# Fitting a nanobody to a helical face of a lytic transglycosylase

A surface that mixes oily and charged side chains poses an awkward problem: a binder must cover the former without stranding the latter away from water. This site, on a lytic transglycosylase from Burkholderiales, was such a surface, with aromatic and aliphatic residues lying among acids and arginines on helices and their connecting loops.

Target sequence: MLGRWGLLLCLAALLEAAPAHAERNCWIEAGARYRIDPGLLYAIAQLESGLNPRALGRNRDGSRDVGLMQINSSHLPLLARYGIGEEQLYDPCVSIHVAAWLLAGNFQRMGHSWTAVGAYNAASPGKRSLYASKIYRQLDPQTAARLTGAIDGASSREAPQR

Starting nanobody: QVQLQESGGGLVQAGGSLRLSCAKSGRTLSIFKTGWFRQAPGKEREFVAAIWLSGGSTNYADSVKGRFTILRDKGMNTAYLQMNSLEPEDTAVYYCAAKDLAHLFAKGFGFWGQGTQVTVSS

Predicted starting complex, target first:
């Protein structure tokens, strides 16, 4: 009686031991650290690399887009001040944290807006709008609603010092 | 929190070898870099070696290049400092340090061990 059930339990234990992510949930941790919705970070990864931490893009200007979040090599001089080189950008969690940090910088400079999301990938207003639309389409409905509410609420025009 | 415990220090004659160990415990999965530092009496703490846990990239102080090797185990919970051709000038307290992703953009290392004494006699 226990033999067939014992085999199933053994197989279930082996399946649970197969690449269960012992890694921390870096989407949630980076999102909390930089006040960015984890779903937004995930959507960027899907669009940029198809969730491939080994992705490498080559650009016409000689720069490269590296890893899960496709961090552009133009950021390497800045990252070097923190001991982060190109090699480290292939680590999925490093890539997520760097992307969240860069996006948070966009929000600080440009306001909490879809334009700031678009600036992750593009410099011109038109390309930023296109990129933001592509990100929005990657989102599940609940995440899209949550982000739209958070962005709209964060764009209040009332100054803190009135 | 991450906790670090050094071991393997002691007394050794010049020209000898020691291997230091740094055991990591707690929330260790977010550690991406481990380093070794040392402090001789009356001197400032100085960098010795570091390793990125992903990819295994290493960096060494000029004073130890070719003599010291930083290593890690497959489980990435233990880092080692293999010290060969030891000189009396290597006498110091050796500290293990670690850096986690929450402090990726902070200066220096965020977690430190208690230190282990290495004494090299002539």
């Amino acid at each position: 009686m226990l033999g067939r059930w014992g085999l199933l339990l053994c197989l279930a234990a082996l399946l649970e031991a197969a690449p269960a992510h012992a890694e921390r949930n870096c989407w949630i941790e980076a999102g909390a650290r930089y006040r960015i919705d984890p779903g937004l970070l995930y959507a960027i990864a899907q669009l940029e690399s198809g969730l491939n931490p080994r992705a490498l893009g080559r650009n016409r200007d000689g720069s490269r887009d590296v890893g899960l979040m496709q961090i552009n090599s133009s950021h390497l001089p800045l990252l070097a001040r923190y001991g982060i080189g190109e090699e480290q950008l292939y680590d999925p969690c490093v890539s997520i944290h760097v992307a969240a940090w860069l996006l948070a910088g966009n929000f600080q400079r440009m306001g909490h807006s879809w334009t700031a999301v678009g600036a992750y990938n593009a410099a011109s207003p038109g390309k930023r709008s296109l990129y933001a639309s592509k990100i929005y389409r990657q989102l599940d409905p609940q995440t899209a609603a949550r982000l739209t509410g958070a962005i709209d609420g964060a764009s209040s025009r009332e100054a803190p010092q009135r | 929190q991450v906790q670090l415990q050094e071991s393997g220090g002691g007394l050794v004659q010049a020209g000898g070898s020691l291997r230091l160990s740094c055991a990591k415990s707690g929330r260790t999965l977010s550690i991406f870099k481990t380093g070794w530092f040392r402090q001789a009496p009356g001197k400032e703490r100085e960098f010795v070696a570091a390793i990125w846990l992903s990819g295994g990239s290493t960096n060494y102080a000029d004073s130890v290049k070719g003599r010291f090797t930083i290593l890690r185990d497959k489980g990435m919970n233990t880092a080692y400092l293999q010290m060969n051709s030891l000189e009396p000038e290597d006498t110091a307290v050796y500290y293990c340090a670690a850096k986690d992703l929450a402090h990726l953009f902070a200066k220096g290392f965020g977690f430190w061990g208690q230190g282990t004494q290495v004494t090299v006699s002539s």

Numbering is sequential along each chain, with no antibody scheme applied. All structures and effects described here are a model's predictions, unverified by experiment. Every mutation was made in the binder, and each mutant was built on and compared with the baseline, the best design up to that point.

## 1. Positions 55, 57, 102 and 104

The first mutant combined glycine 55 to lysine, serine 57 to tyrosine, alanine 102 to phenylalanine and leucine 104 to glycine. Gly55 had grazed the target's Glu87, and Ser57 had hydrogen-bonded to it. The Ala102 backbone had bonded to target Arg33, while Leu104 lay against target Ile84.

This mutant was predicted to bind more weakly than the baseline. It had no reliable docked structure, and no single mutation could be blamed.

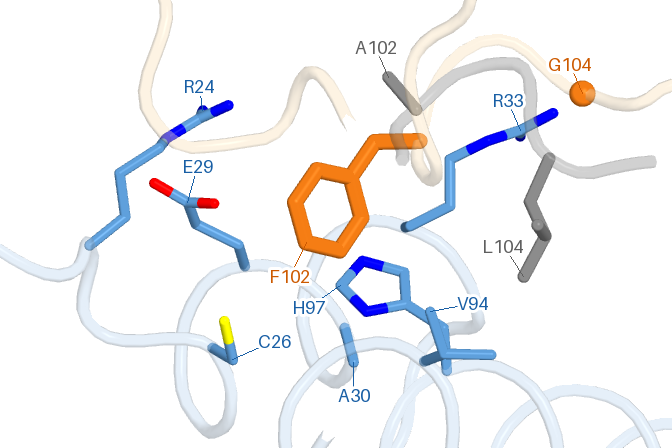
Alanine 102 to phenylalanine and leucine 104 to glycine, overlaid on the baseline pose near target Arg33 and His97, with old side chains gray, new ones orange and target residues blue. Throughout, dashed lines are the polar contacts of just the one model drawn; the description keeps to bonds found in a majority of the models.

## 2. Position 105

Next came phenylalanine 105 to tyrosine. The ring, in CDR3, had nestled among the target's Tyr34, Leu79, Tyr82, Ile84, Val98 and Trp101.

Put simply, the model expected a looser grip. It could not place the mutant convincingly, perhaps because this hydrophobic pocket had little room or welcome for a hydroxyl.

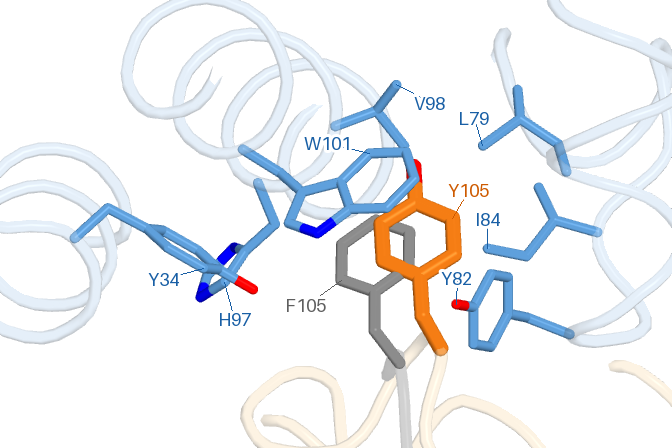
Phenylalanine 105 to tyrosine, overlaid on the baseline pose among target Tyr34, Tyr82 and Trp101.

## 3. Position 28

Threonine 28 to glycine altered a CDR1 residue that had no lasting contact with the target.

I'd call this a winner for predicted binding, and it was carried forward. Gly28 made no steady contact either, but the binder's Phe32 now met target Gly83, Ile84 and Gln88, while the binder's Trp52 left Ile84. Glycine's flexibility may have let the loop settle differently.

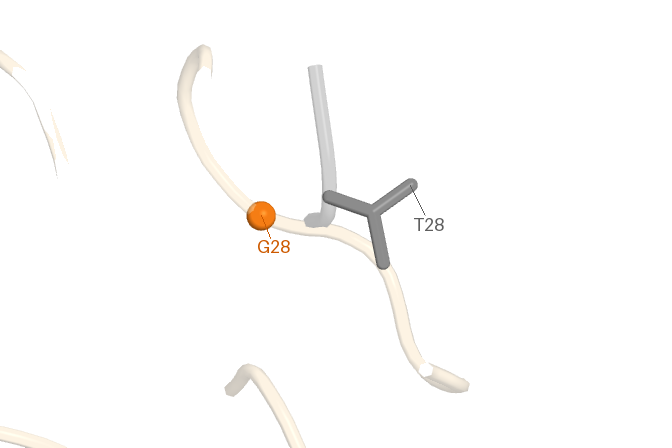
Threonine 28 to glycine in superposed designs, with no target residue close enough to draw.

## 4. Position 105

Phenylalanine 105 to leucine replaced the ring held in the target's pocket around Tyr82 and Trp101.

The leucine mutant was expected to bind more weakly than the baseline, and it yielded no trustworthy complex. Taken with the tyrosine result, this suggested that the pocket wanted the size and flat shape of a plain phenyl ring.

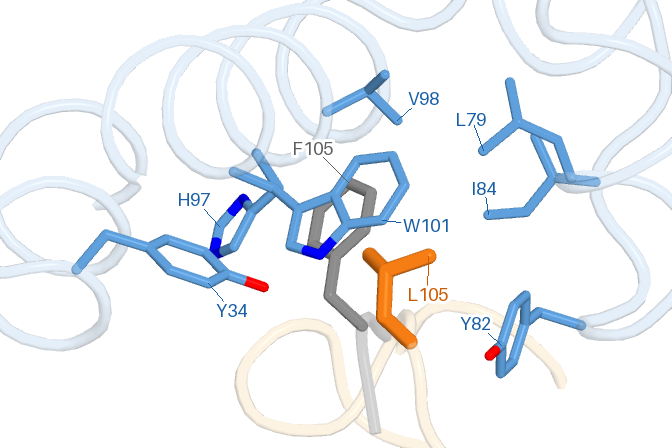
Phenylalanine 105 to leucine beside target Tyr82, Val98 and Trp101.

## 5. Position 30

Serine 30 to tyrosine changed a residue that only brushed the target's Glu29 in this baseline.

In short, predicted binding weakened. No dependable pose emerged; a rigid ring may have been hard to accommodate here, though the contacts did not show why.

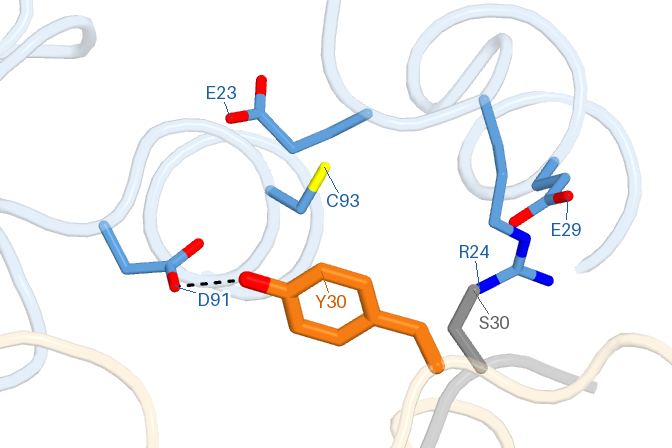
Serine 30 to tyrosine near target Arg24, Glu29 and Asp91.

## 6. Position 54

Serine 54 to asparagine changed a CDR2 residue that rested on the target's Asp91 and hydrogen-bonded to it.

I'd count this a predicted gain, and it joined the baseline. Asn54 kept both interactions. The binder's Ser30 gained a hydrogen bond to target Glu29, while its Phe32 lost the contacts acquired earlier. The longer amide possibly reached Asp91 from a more comfortable position.

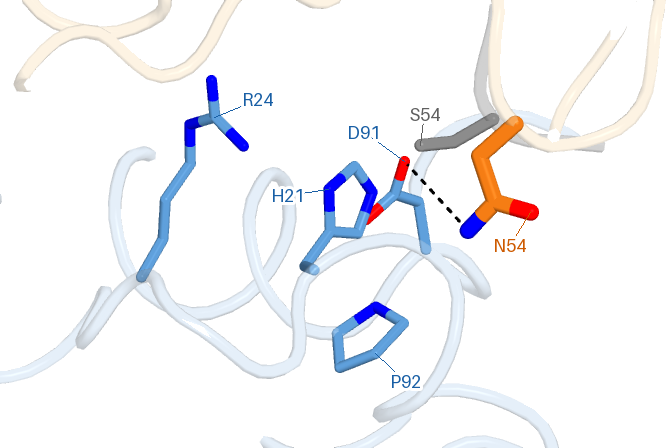
Serine 54 to asparagine beside target Asp91 and Pro92.

## 7. Position 102

Alanine 102 to leucine enlarged a residue whose backbone hydrogen-bonded to the target's Arg33.

The model gave this mutant weaker binding than the baseline. Yet Leu102 preserved the bond and added packing against target Glu29 and Arg33, so the contacts did not explain the loss.

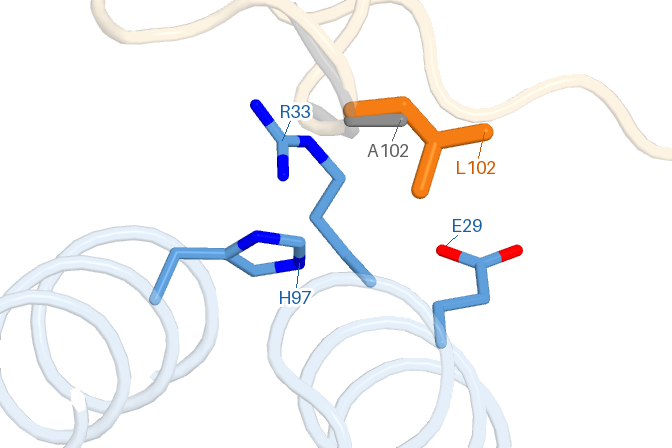
Alanine 102 to leucine beside target Glu29, Arg33 and His97.

## 8. Position 54

Asparagine 54 to alanine removed the amide that lay against and bonded to the target's Asp91.

Put simply, the binder was predicted to hold far less tightly, and it could no longer be docked with confidence. Serine and asparagine could both donate a side-chain hydrogen bond, which this baseline apparently depended on.

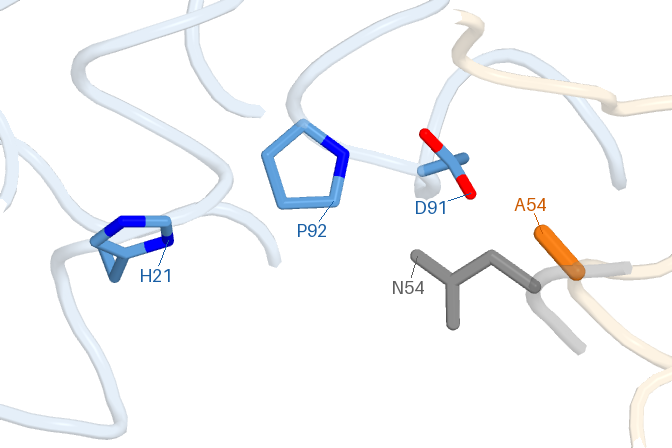
Asparagine 54 to alanine near target Asp91 and Pro92.

## 9. Position 52

Tryptophan 52 to isoleucine shrank a CDR2 side chain that leaned on the target's Gln88.

I'd call it a loser for predicted binding. Ile52 touched target Gly83 and Gln88, and the pose shifted. The binder's Phe32 reached target Ile84 and Val94, and its Asn54 formed a backbone hydrogen bond to Gln88. However, binder Ser30 lost target Glu29 and binder Leu101 lost Val94, losses that may have outweighed the gains.

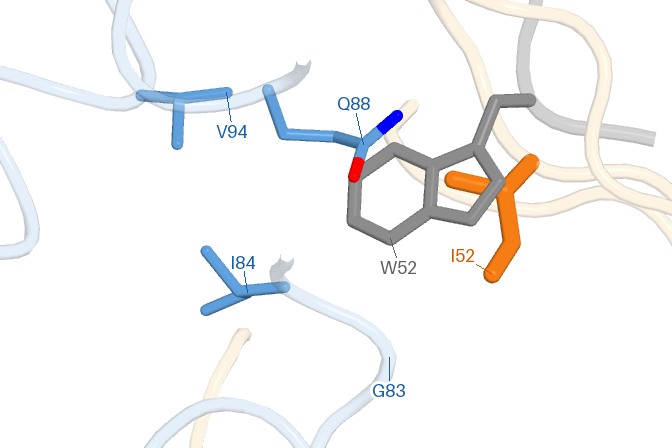
Tryptophan 52 to isoleucine beside target Gly83, Ile84 and Gln88.

## 10. Position 52

Tryptophan 52 to histidine put a smaller, more polar ring in place of the one against target Gln88.

This mutant was also expected to bind more weakly. His52 kept that contact and hydrogen-bonded to the backbone of target Gly83, while the binder's Phe32 regained target Gly83, Ile84 and Gln88. Nothing in those contacts accounted for the decline.

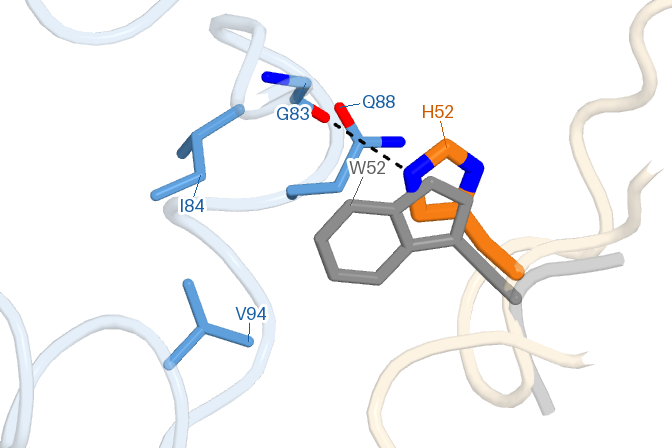
Tryptophan 52 to histidine beside target Gly83 and Gln88.

## 11. Position 102

Alanine 102 to glutamate placed an acid where the binder's backbone bonded to target Arg33.

In plain terms, predicted binding fell sharply, and no credible pose remained. A salt bridge to the arginine might have seemed attractive, but target Glu29 was also nearby and may have repelled the carboxylate.

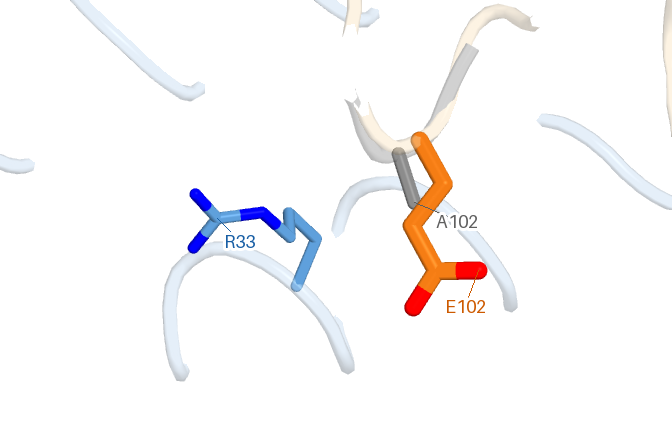
Alanine 102 to glutamate near target Arg33.

## 12. Positions 52, 54, 104 and 107

This mutant carried tryptophan 52 to isoleucine, asparagine 54 to alanine, leucine 104 to isoleucine and lysine 107 to leucine. Trp52, Asn54 and Leu104 had engaged the target's Gln88, Asp91 and Ile84 respectively; Lys107 had no stable partner.

I'd call the combination a predicted winner, and all four mutations were kept. Ile52 met target Gly83 and Gln88, while Ala54 rested on Asp91 and made a backbone hydrogen bond to Gln88. Ile104 stayed on target Ile84, and Leu107 grazed Tyr82. The binder's Phe32 gained target Ile84 and Val94, and its Ser30 added a backbone bond to Glu29.

Ile52 and Ala54 had each lost alone. Perhaps the Gln88 backbone bond, seen earlier with Ile52, made the Asp91 bond dispensable, although the CDR3 mutations could also have contributed.

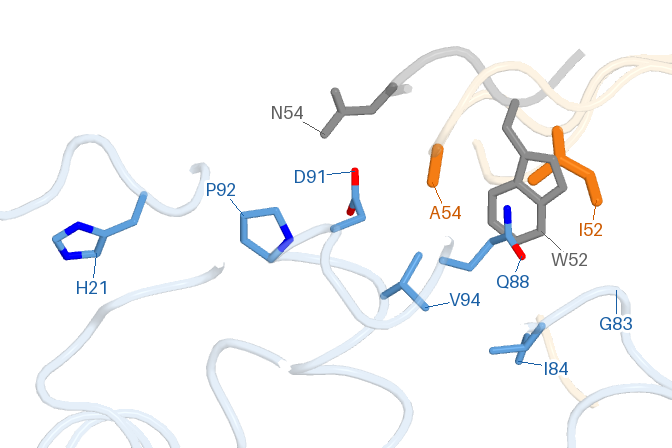
Tryptophan 52 to isoleucine and asparagine 54 to alanine near target Gly83, Gln88 and Asp91.

## 13. Positions 57 and 102

Serine 57 to threonine accompanied alanine 102 to proline. Ser57 had skimmed the target's Glu87 and Gln88, and Ala102 now lay against target Arg33 as well as bonding to it.

The pair was predicted to bind more strongly and entered the baseline. Thr57 remained peripheral, while Pro102 kept the backbone bond and extended its packing to target Glu29. Proline may have stiffened CDR3 usefully, but its effect was not isolated.

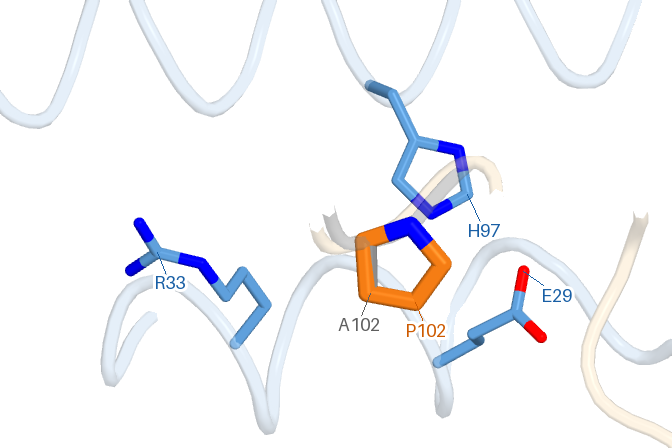
Alanine 102 to proline beside target Glu29 and Arg33.

## 14. Positions 28, 54, 101 and 102

Here the mutations were glycine 28 to glutamine, alanine 54 to tyrosine, leucine 101 to tyrosine and proline 102 to asparagine. On the target, Gly28 had brushed Glu29, Ala54 had engaged Gln88 and Asp91, Leu101 had covered Cys93, Val94 and His97, and Pro102 had rested on Glu29 and Arg33.

Put simply, the modelled grip loosened. Tyr54 traded target Gln88 for Tyr90 and Pro92, and Tyr101 added hydrogen bonds to target Asp91 and His97. Asn102 retained only the backbone bond. The binder's Phe32 lost target Gly83 and Ile84, and its Ser30 lost the backbone bond to Glu29. The new polar contacts probably did not repay these losses.

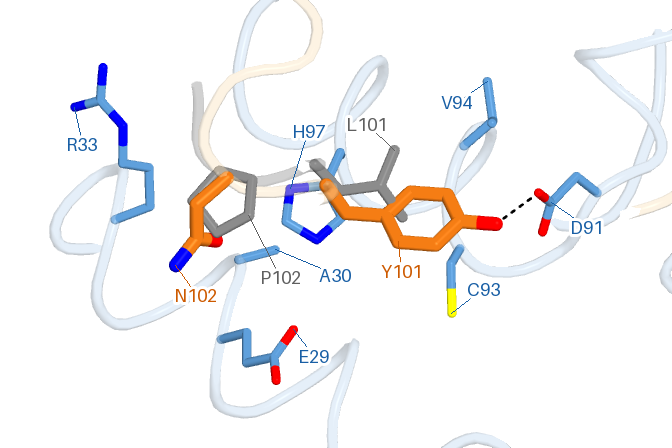
Leucine 101 to tyrosine and proline 102 to asparagine near target Arg33, Asp91 and His97.

## 15. Position 30

Serine 30 to arginine replaced a residue bonded to the target's Glu29 through both backbone and side chain.

I'd count this a predicted loss. Arg30 merely lay against target Cys93, apparently giving up the hydrogen bonds without finding a partner for its charge.

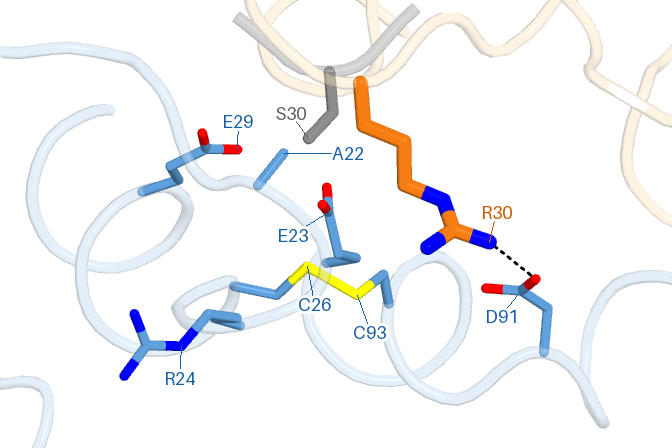
Serine 30 to arginine near target Glu29, Asp91 and Cys93.

## 16. Positions 32, 52, 101 and 105

Phenylalanine 32 to glycine came with isoleucine 52 to threonine, leucine 101 to valine and phenylalanine 105 to tyrosine. Phe32 and Ile52 had shared the target patch around Gly83 and Gln88, Leu101 had covered target Cys93, Val94 and His97, and Phe105 had filled the pocket.

The mutant was expected to bind far more weakly, and no convincing complex formed. Tyr105 had already lost alone, and trimming the other hydrophobic side chains plausibly compounded the damage.

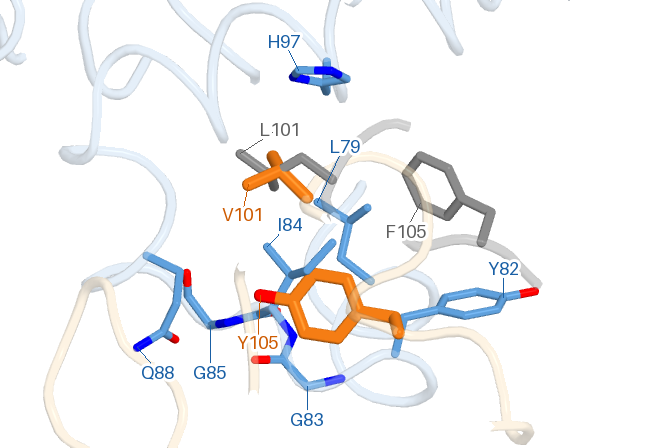
Phenylalanine 105 to tyrosine and leucine 101 to valine, overlaid on the baseline pose near target Tyr82, Ile84 and His97.

## 17. Positions 28, 30, 101 and 104

This mutant joined glycine 28 to leucine, serine 30 to glutamine, leucine 101 to methionine and isoleucine 104 to arginine. Gly28 had grazed the target's Glu29 and Ser30 had bonded to it; Leu101 had lain along target Cys93, Val94 and His97, and Ile104 on target Ile84.

In short, predicted binding was much weaker, with no reliable pose. Placing arginine against the oily Ile84 was one possible cause, though it was not tested separately.

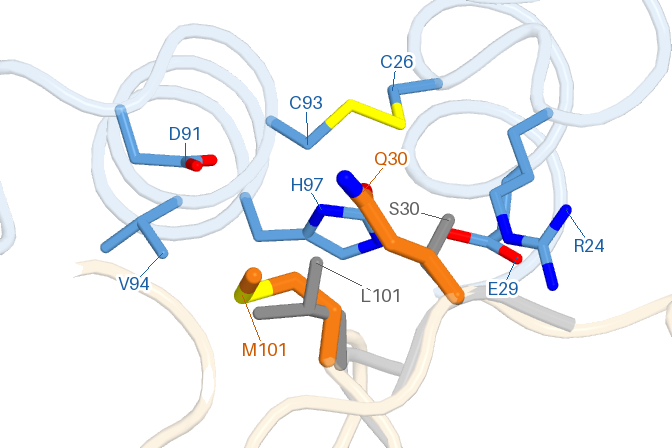
Leucine 101 to methionine and serine 30 to glutamine, overlaid on the baseline pose near target Glu29, Cys93 and His97.

## 18. Positions 29, 30, 102 and 106

Leucine 29 to serine was combined with serine 30 to arginine, proline 102 to leucine and alanine 106 to serine. Leu29, Ser30 and Pro102 had all contacted the target's Glu29, and Pro102 also held target Arg33. Ala106 had no regular contact.

I'd call this set a winner for predicted binding, and it became the baseline. Ser29 hydrogen-bonded to target Glu29, while Arg30 formed a salt bridge with target Asp91. Leu102 preserved proline's contacts, and Ser106 skimmed target Tyr82. The binder's Lys99 bonded to the Tyr82 backbone, its Ile104 gained target Val94 and its Phe105 gained Tyr34, although its Leu101 left Cys93 and Val94.

Arginine 30 and leucine 102 had each lost as single mutations. Ser29 may have taken over the job of satisfying target Glu29, freeing Arg30 to pair with Asp91, but the credit belonged to the set.

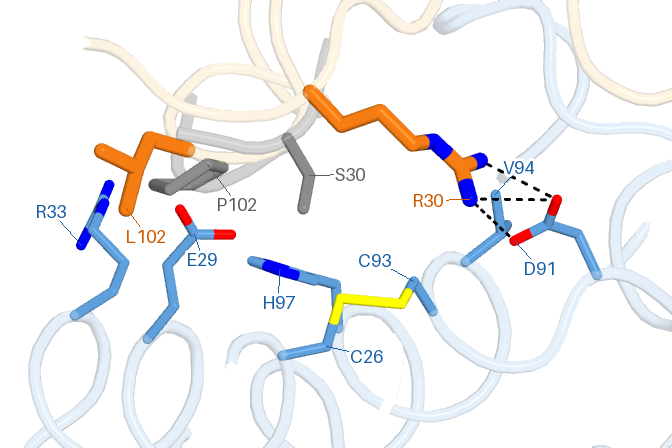
Proline 102 to leucine and serine 30 to arginine near target Glu29, Arg33 and Asp91.

## What this target asked of a binder

That last mutant was the best overall, with a confidently modelled interface and far better predicted binding than the start.

Final nanobody: QVQLQESGGGLVQAGGSLRLSCAKSGRGSRIFKTGWFRQAPGKEREFVAAIILAGGTTNYADSVKGRFTILRDKGMNTAYLQMNSLEPEDTAVYYCAAKDLLHIFSLGFGFWGQGTQVTVSS

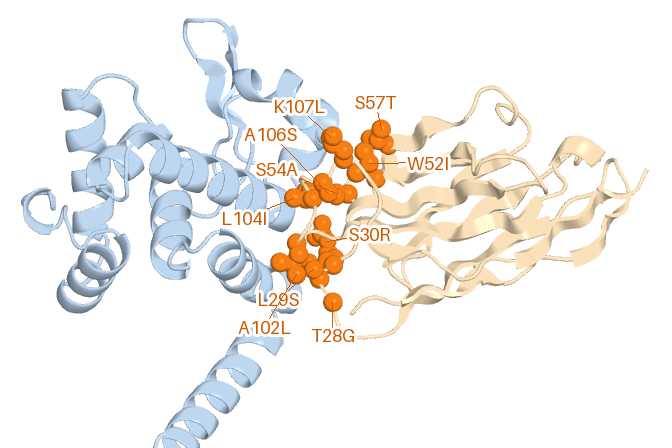
The final complex, with the target pale blue, the binder pale orange and side chains differing from the start as orange spheres.

The predictions favored phenylalanine at binder position 105, in the pocket formed by target Tyr34, Tyr82, Ile84, Val98 and Trp101. Around it they favored hydrophobic cover: binder Phe32, Ile52 and Ile104 over the target's Gly83, Ile84, Gln88 and Val94, Leu101 against target His97, and Leu107 against target Arg81 and Tyr82.

At the polar edge, they favored a small hydrogen-bond donor for target Glu29 and a partner for Asp91, finally supplied by binder Ser29 and Arg30. Binder Ala54 and Thr57 bonded to target Gln88. Position 102 carried a backbone bond to target Arg33 and was nonpolar in every baseline.

They disfavored tyrosine or leucine at binder position 105, glutamate at 102 and tyrosine at 30. They also argued against removing a hydrogen bond to either target Glu29 or Asp91 without compensation, since such mutations paid off only alongside other changes.